Mutating a nanobody against a RelE/StbE family toxin

The starting design is a nanobody that sits across the β-strands of its target, a type II toxin-antitoxin mRNA interferase of the RelE/StbE family from candidate phyla bacteria. Its structures and every reported effect on binding come from calculation, not experiment.

Target sequence: MNKDQQKVDYSKTFDKQLRKSPLKIKIAFRRRLELFLQNSFHPILNNHPLSGKLAGYRSINITGDWRAIYSKANNTKGDTLIVFEMIGTHSQLYKN

Starting nanobody: EVQLVESGGGLVQAGGSLRLSCVASGITISSDRMAWYRQPPGNERDWVATIRDDKTYPADSVKGRFTVSRDNAKNTLYLQMNSLEPEDTATYYCWDIRHGIWGQGTLVTVSS

In silico complex, binder last:
């Protein structure tokens, strides 16, 4: 769909995690983001809600066991806010 | 144990202003992503604005009229609403995304 009222932003934590990630992951994230913006429920993304400590967030697959965690808010007027909160491997995101 | 309590709702004339409060207990709002939603009569809850740390994100539909802020010392989230119109009539809720909890809501009625 179009993006005329869609905002995408990144948390400070996400930016730090992405900067520390391998070049392969930086490239893969950009490709998955492009796909996400065209169709956030494309099957390769495995876009799903999270539970427990991460209730209220959603996950998309980047590559291998790497995931990006994001939050979404939207309203009936077509406004949408997407914030990418974390990126990492499964163990990195769910430790503790 | 975690609780959000909204207050400050009431009856106001169109063009008027109102400030809502959301007092949090059991969590510290300075580290959480918080939001305001509203539920017009007979409708679903609808996103209004989000705040996290030093950034605020009003929905475009309320931008310029509504401002989100917080007072960390009081563990309280605020929604300043200006230039109110009858379509802003709703029960307003604060929401804590990290814990997945809602407050009980505060009713705002805007008369023409």
């Amino acid at each position: 769909m179009n993006k005329d009222q869609q905002k995408v932003d990144y948390s400070k934590t996400f930016d730090k995690q992405l900067r520390k990630s391998p070049l392969k992951i930086k490239i893969a994230f950009r490709r998955r983001l492009e796909l996400f913006l065209q169709n956030s429920f494309h099957p390769i993304l495995n876009n799903h809600p999270l539970s427990g400590k991460l209730a209220g967030y959603r996950s998309i697959n980047i590559t291998g066991d790497w995931r990006a965690i994001y939050s979404k808010a939207n309203n009936t007027k077509g406004d949408t806010l997407i914030v990418f909160e974390m990126i990492g491997t499964h163990s990195q995101l769910y430790k503790n | 144990e975690v609780q959000l309590v909204e207050s400050g709702g009431g009856l106001v004339q169109a063009g008027g202003s109102l400030r809502l409060s959301c007092v949090a207990s059991g969590i510290t709002i300075s580290s959480d992503r918080m939001a305001w939603y509203r539920q017009p009569p007979g409708n679903e809850r609808d996103w209004v604005a989000t705040i996290r740390d030093d950034k605020t994100y009003p929905a475009d539909s309320v931008k310029g009229r509504f401002t989100v802020s917080r007072d960390n010392a009081k563990n309280t989230l605020y929604l300043q609403m200006n230039s109110l119109e009858p379509e802003d009539t709703a029960t307003y809720y604060c929401w804590d995304i990290r814990h997945g909890i809602w407050g009980q809501g505060t009713l705002v009625t805007v008369s023409s």

Numbering is sequential along each chain, not by an antibody scheme. The nanobody's framework W47 lies against target A73, N74, D79 and L81, and its D46 hydrogen-bonds to target T76. From CDR2, T50 and Y57 meet target L81, while K55 and Y57 engage target D9. R33 in CDR1 pairs with target E85, and I97 in CDR3 rests on target G56, Y57 and S71. Both chains have a Y57.

Each round mutates the template, meaning the best design so far, and is judged against it. Mutated residues are always the nanobody's.

We begin with A59→T, in CDR2, where the alanine rests against target D79. What this produces, in the prediction, is much weaker binding. No reliable complex emerges, so there are no new contacts to inspect; perhaps the branched threonine needs more room than there is.

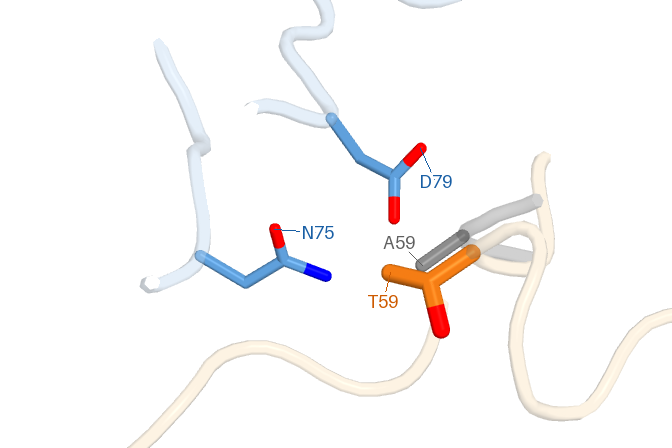
A59→T near target N75 and D79, with the old side chain gray, the new one orange and target residues blue. These views use one predicted model apiece and draw its polar contacts as dashes; some don't hold up in repeat predictions, and the text doesn't count them.

R52→L replaces a CDR2 arginine that only grazes target S11 and E85. In this variant the modelled interaction is strengthened, and it becomes the template. The leucine settles against target S11 and V83, though nanobody I97 loses target S71. A compact nonpolar side chain probably suits the exposed valine better than a long charged one.

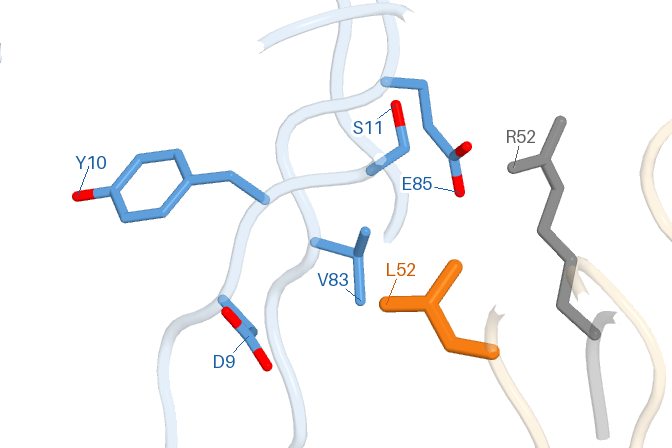
R52→L with target D9, S11, V83 and E85.

R33→E reverses the charge of the CDR1 residue salt-bridged to target E85. It is predicted to reduce affinity sharply. The complex cannot be placed with confidence, plausibly because two carboxylates would now face each other.

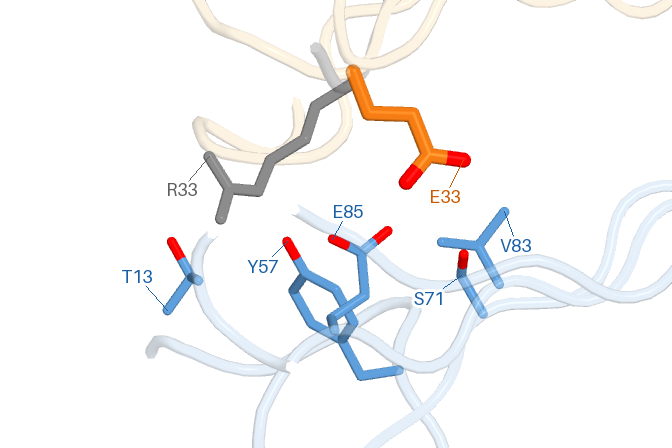
R33→E, overlaid on the template's pose, with target V83 and E85.

Next come T50→Q, K55→L and I97→Y together. The threonine touches target L81, the lysine pairs with target D9, and the isoleucine lies on target G56 and Y57. One would expect this variant to bind far more weakly. It has no dependable pose; a lost salt bridge or added bulk could be responsible, but the three cannot be separated here.

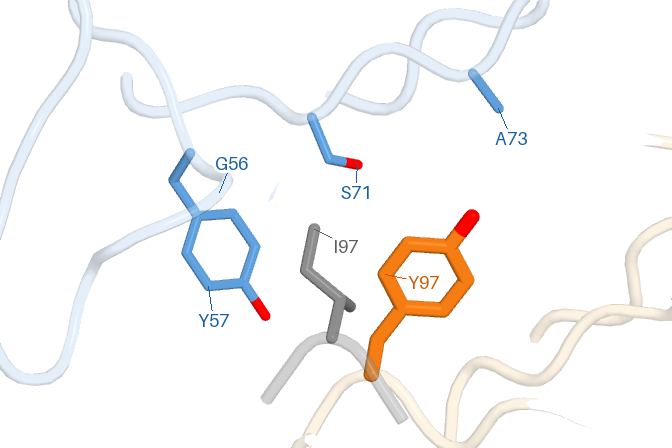
I97→Y with target G56, Y57, S71 and A73.

R33→I puts a branched hydrocarbon in place of the arginine paired with target E85. This likely makes the nanobody a tighter binder, and it is carried forward. The isoleucine contacts target V83, which nanobody L52 also touches. The salt bridge is apparently dispensable when nonpolar contact replaces it, so the trouble with glutamate was probably its charge.

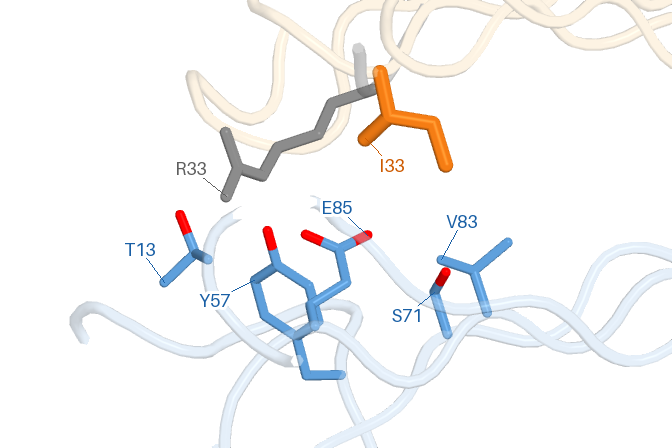
R33→I with target Y57, V83 and E85.

G100→K adds a side chain at a CDR3 position with no consistent target contact. The predicted result is essentially unaltered binding, so the template stays. The lysine hydrogen-bonds to the backbone of target K53 and touches A55. Such contacts on an exposed loop may only just repay the cost of ordering a flexible side chain.

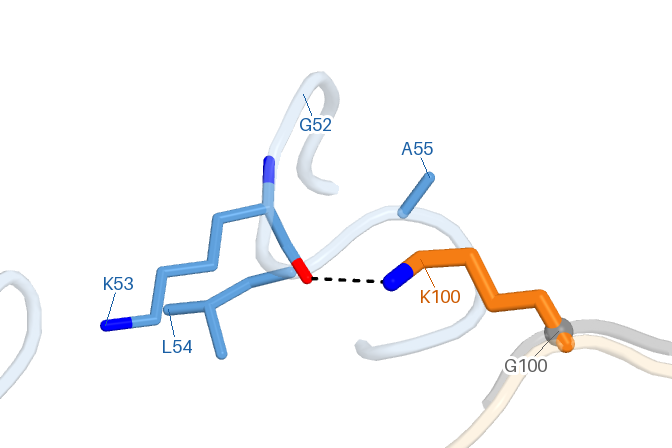
G100→K with the target stretch from G52 to A55.

I97→D puts an acid where the isoleucine lies against target G56 and Y57. The computed interaction is greatly weakened. No convincing pose is found; in this template, losing nonpolar contact and bringing a charge toward target E85 may be too costly.

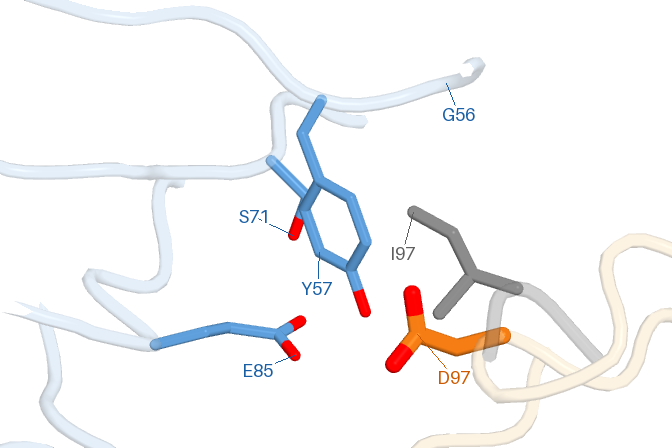
I97→D, overlaid on the template's pose, with target G56, Y57 and E85.

D53→S shortens a CDR2 residue that touches target K12 and hydrogen-bonds to its backbone. This is predicted to reduce affinity. The serine keeps no lasting contact with the target, presumably because it falls short of K12.

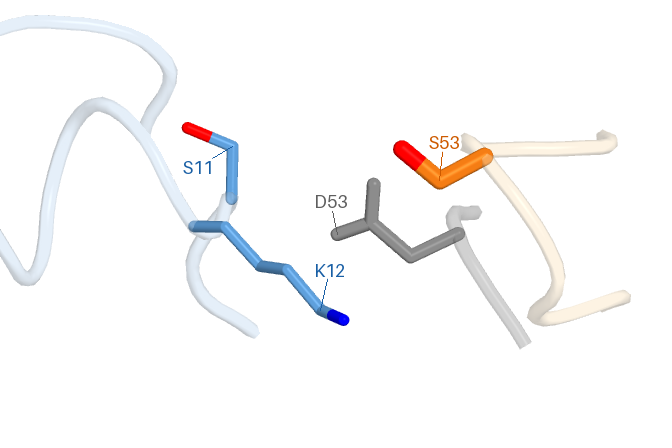
D53→S with target S11 and K12.

Y57→E removes the CDR2 ring that lies on target D9 and L81 and hydrogen-bonds to D9. One would expect much weaker binding from this variant. Its placement is uncertain, and the chemistry suggests why: glutamate offers the leucine little and would repel the aspartate.

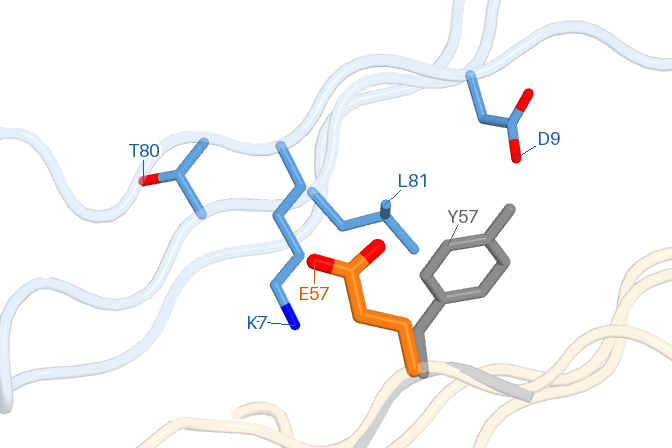
Nanobody Y57→E, overlaid on the template's pose, with target K7, D9 and L81.

The next round combines D53→N, P58→L and G100→K. The aspartate holds target K12, the CDR2 proline just brushes target K7, and the glycine has no regular partner. Together they likely make a tighter binder, and all three enter the template. N53 still touches target K12 without the backbone hydrogen bond, L58 has no steady partner, and K100 again reaches target K53 and A55.

Elsewhere, nanobody I33 and E44 gain contact with target E85 and T76 respectively. Nanobody L52 leaves target S11, A59 leaves target D79, and S61 loses its backbone hydrogen bond to D79. The interface seems to have resettled, but no single mutation can take the credit, and G100→K alone was neutral.

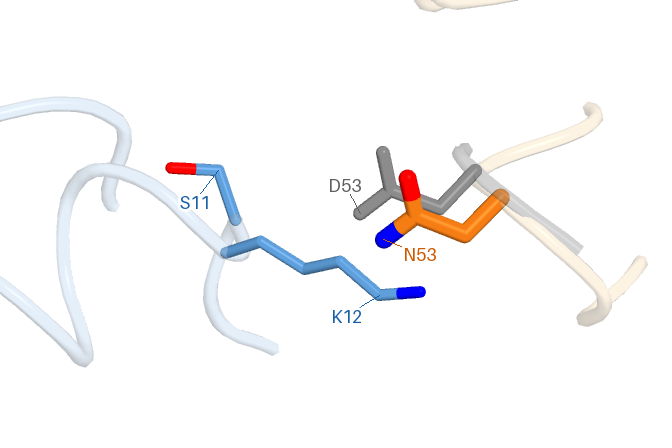
D53→N with target S11 and K12.

N53→E lengthens and charges the residue lying against target K12. What it produces in the model is weaker binding. Yet the glutamate keeps that contact and restores the backbone hydrogen bond, and nanobody L52 regains target S11. The contacts do not explain this loss.

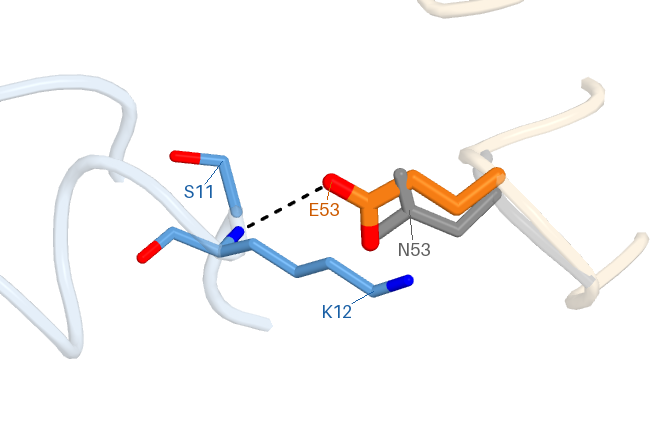
N53→E with target S11 and K12.

Y57→F removes only the hydroxyl from the tyrosine, which now touches target K7, D9 and L81 and hydrogen-bonds to D9. The predicted interaction is severely weakened, with no trustworthy pose. Since the ring remains, the hydroxyl's bond to D9 looks like the important loss.

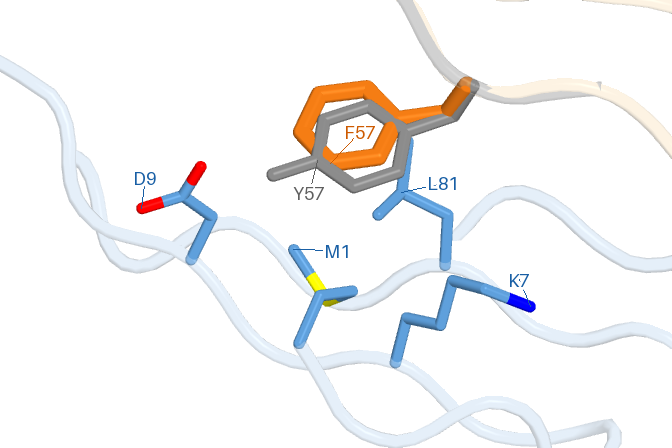
Nanobody Y57→F, overlaid on the template's pose, with target K7, D9 and L81.

T50→V, Y57→H and I97→L are then tried together. The threonine meets target L81, the tyrosine target K7, D9 and L81, and the isoleucine target Y57. The set is predicted to reduce affinity greatly, and the model settles on no clear arrangement. Given the phenylalanine result, losing the tyrosine could suffice, though the other two may contribute.

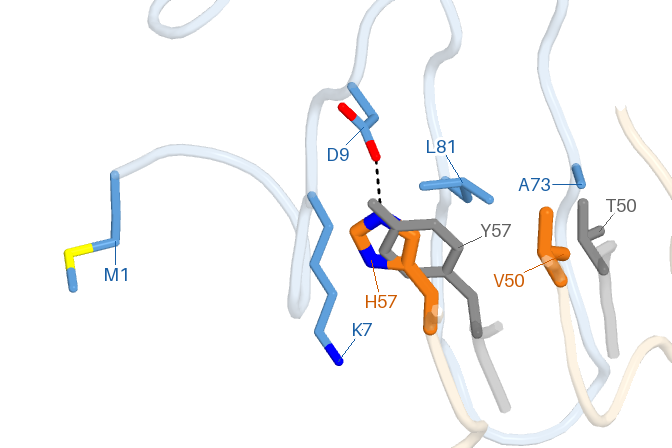
Nanobody Y57→H and T50→V with target K7, D9, A73 and L81.

L52→K puts a charge where the leucine now touches target D9 and V83. One would expect this variant to bind much more weakly. There is no reliable pose to examine. Despite the acids nearby, lysine, like the original arginine, is probably a poor partner for the valine.

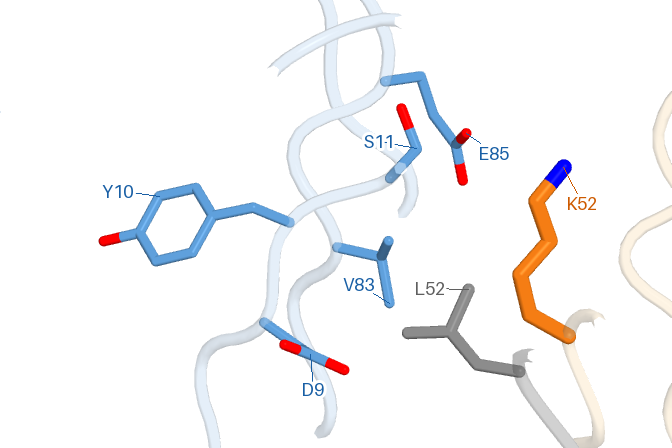
L52→K with target D9, V83 and E85.

Y57→K offers a positive charge in place of the ring that spans target K7, D9 and L81. It likely makes the nanobody a far looser binder, and the complex is ill defined. Lysine could in principle pair with D9, but it lacks the flat surface and rigidly placed hydroxyl, and might repel target K7.

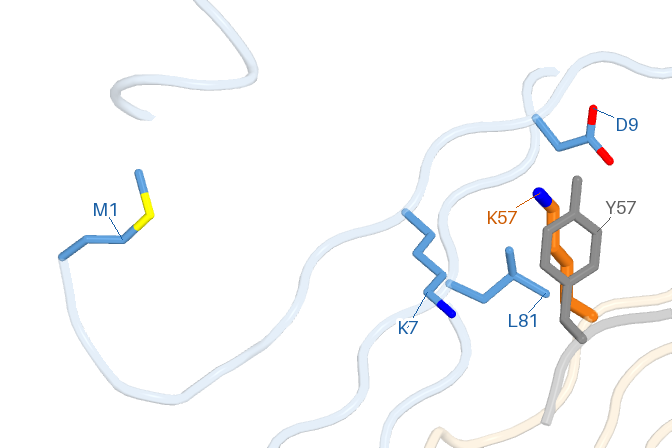
Nanobody Y57→K with target K7, D9 and L81.

K55→M keeps a long side chain but removes the charge paired with target D9. The computed result is much weaker binding, without a credible pose. This points to the salt bridge as important, and fits the earlier triple mutant containing K55→L.

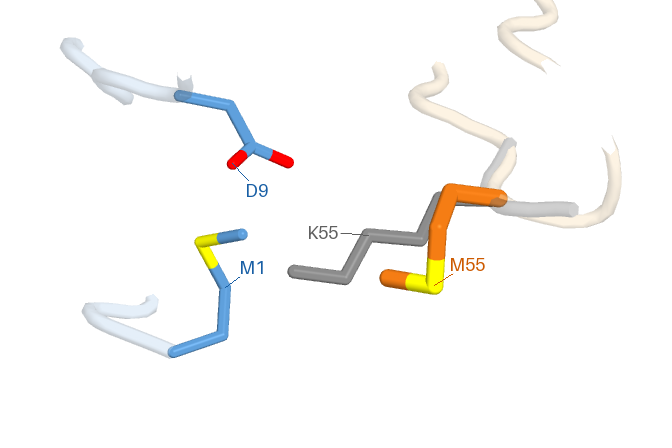
K55→M, overlaid on the template's pose, with target M1 and D9.

L52→F enlarges the nonpolar residue touching target D9 and V83. In this variant the modelled interaction is greatly weakened. No pose is well supported, so I can only infer that the site selects for shape as well as hydrophobicity, and that a rigid ring does not fit.

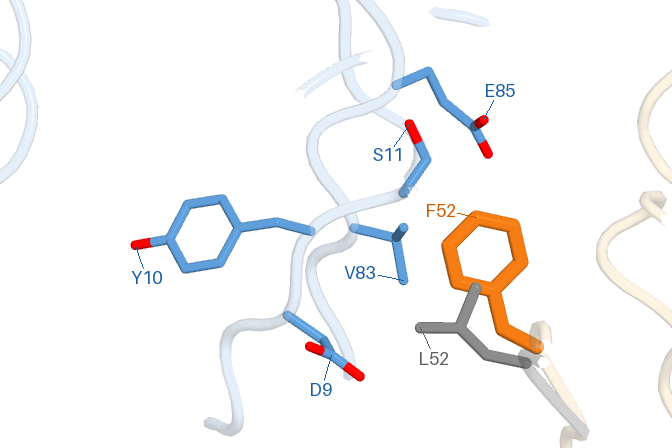
L52→F with target D9, S11 and V83.

I97→D returns, now in the template carrying N53, L58 and K100, where the isoleucine touches only target Y57. It is predicted to enhance affinity, and the variant becomes the template. The aspartate sits near the like-charged target E85. Nanobody K100 shifts from target K53 and A55 onto target Y57, and nanobody I33 loses target V83.

These contacts do not readily explain a gain. Possibly K100, absent in the earlier attempt, covers the target tyrosine and offsets the new charge, but the templates also differ at 53 and 58. The same mutation can evidently go either way depending on its background.

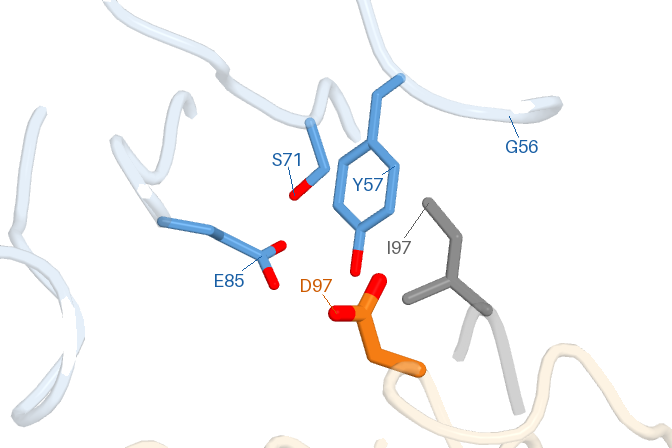
I97→D with target G56, Y57, S71 and E85.

T50→R places a long, charged side chain where the threonine meets target L81. One would expect far weaker binding from this variant. It cannot be docked convincingly, probably because arginine would crowd a largely nonpolar patch.

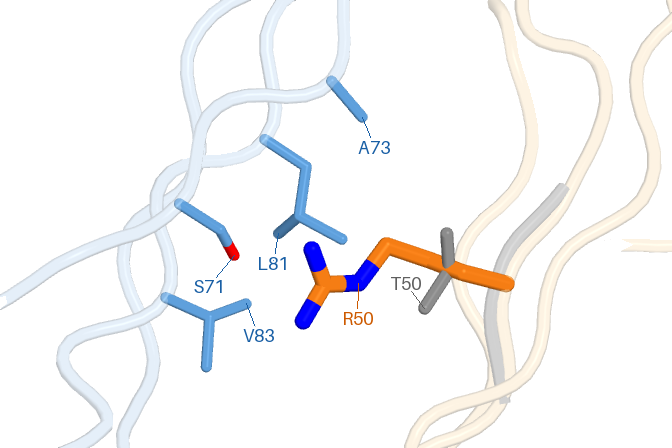
T50→R, overlaid on the template's pose, with target A73, L81 and V83.

The best design overall carries R33→I, R52→L, D53→N, P58→L, I97→D and G100→K. Its modelled interface is confident, and it is predicted to bind much more tightly than the start.

Final nanobody: EVQLVESGGGLVQAGGSLRLSCVASGITISSDIMAWYRQPPGNERDWVATILNDKTYLADSVKGRFTVSRDNAKNTLYLQMNSLEPEDTATYYCWDDRHKIWGQGTLVTVSS

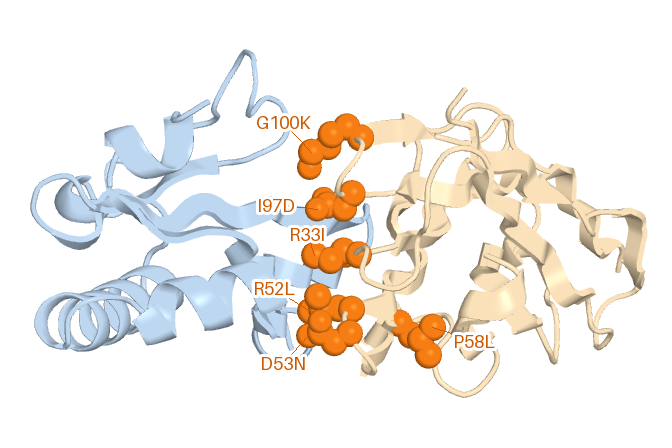
The final complex, with the target pale blue, the nanobody pale orange and the side chains that differ from the start as orange spheres.

For this target, the predictions favor a binder that holds target D9 with both a lysine at 55 and a tyrosine at 57, the ring also covering target K7 and L81. Avoid removing that charge or that hydroxyl. Nanobody D46 and W47 maintain their contacts with the target's A73 to L81 region from start to finish, though neither was mutated. Positions 50 and 59 seem best left small, as threonine and alanine.

Around target V83 and E85, the predictions favor medium-sized aliphatic side chains: isoleucine at 33 and leucine at 52. Avoid glutamate at 33, and a positive charge or phenylalanine at 52. Position 53 should reach target K12, with asparagine preferred to glutamate and, in an earlier template, aspartate to serine. In CDR3, aspartate at 97 is favored only in the design that also carries N53, L58 and K100; without those, keep the isoleucine against target Y57.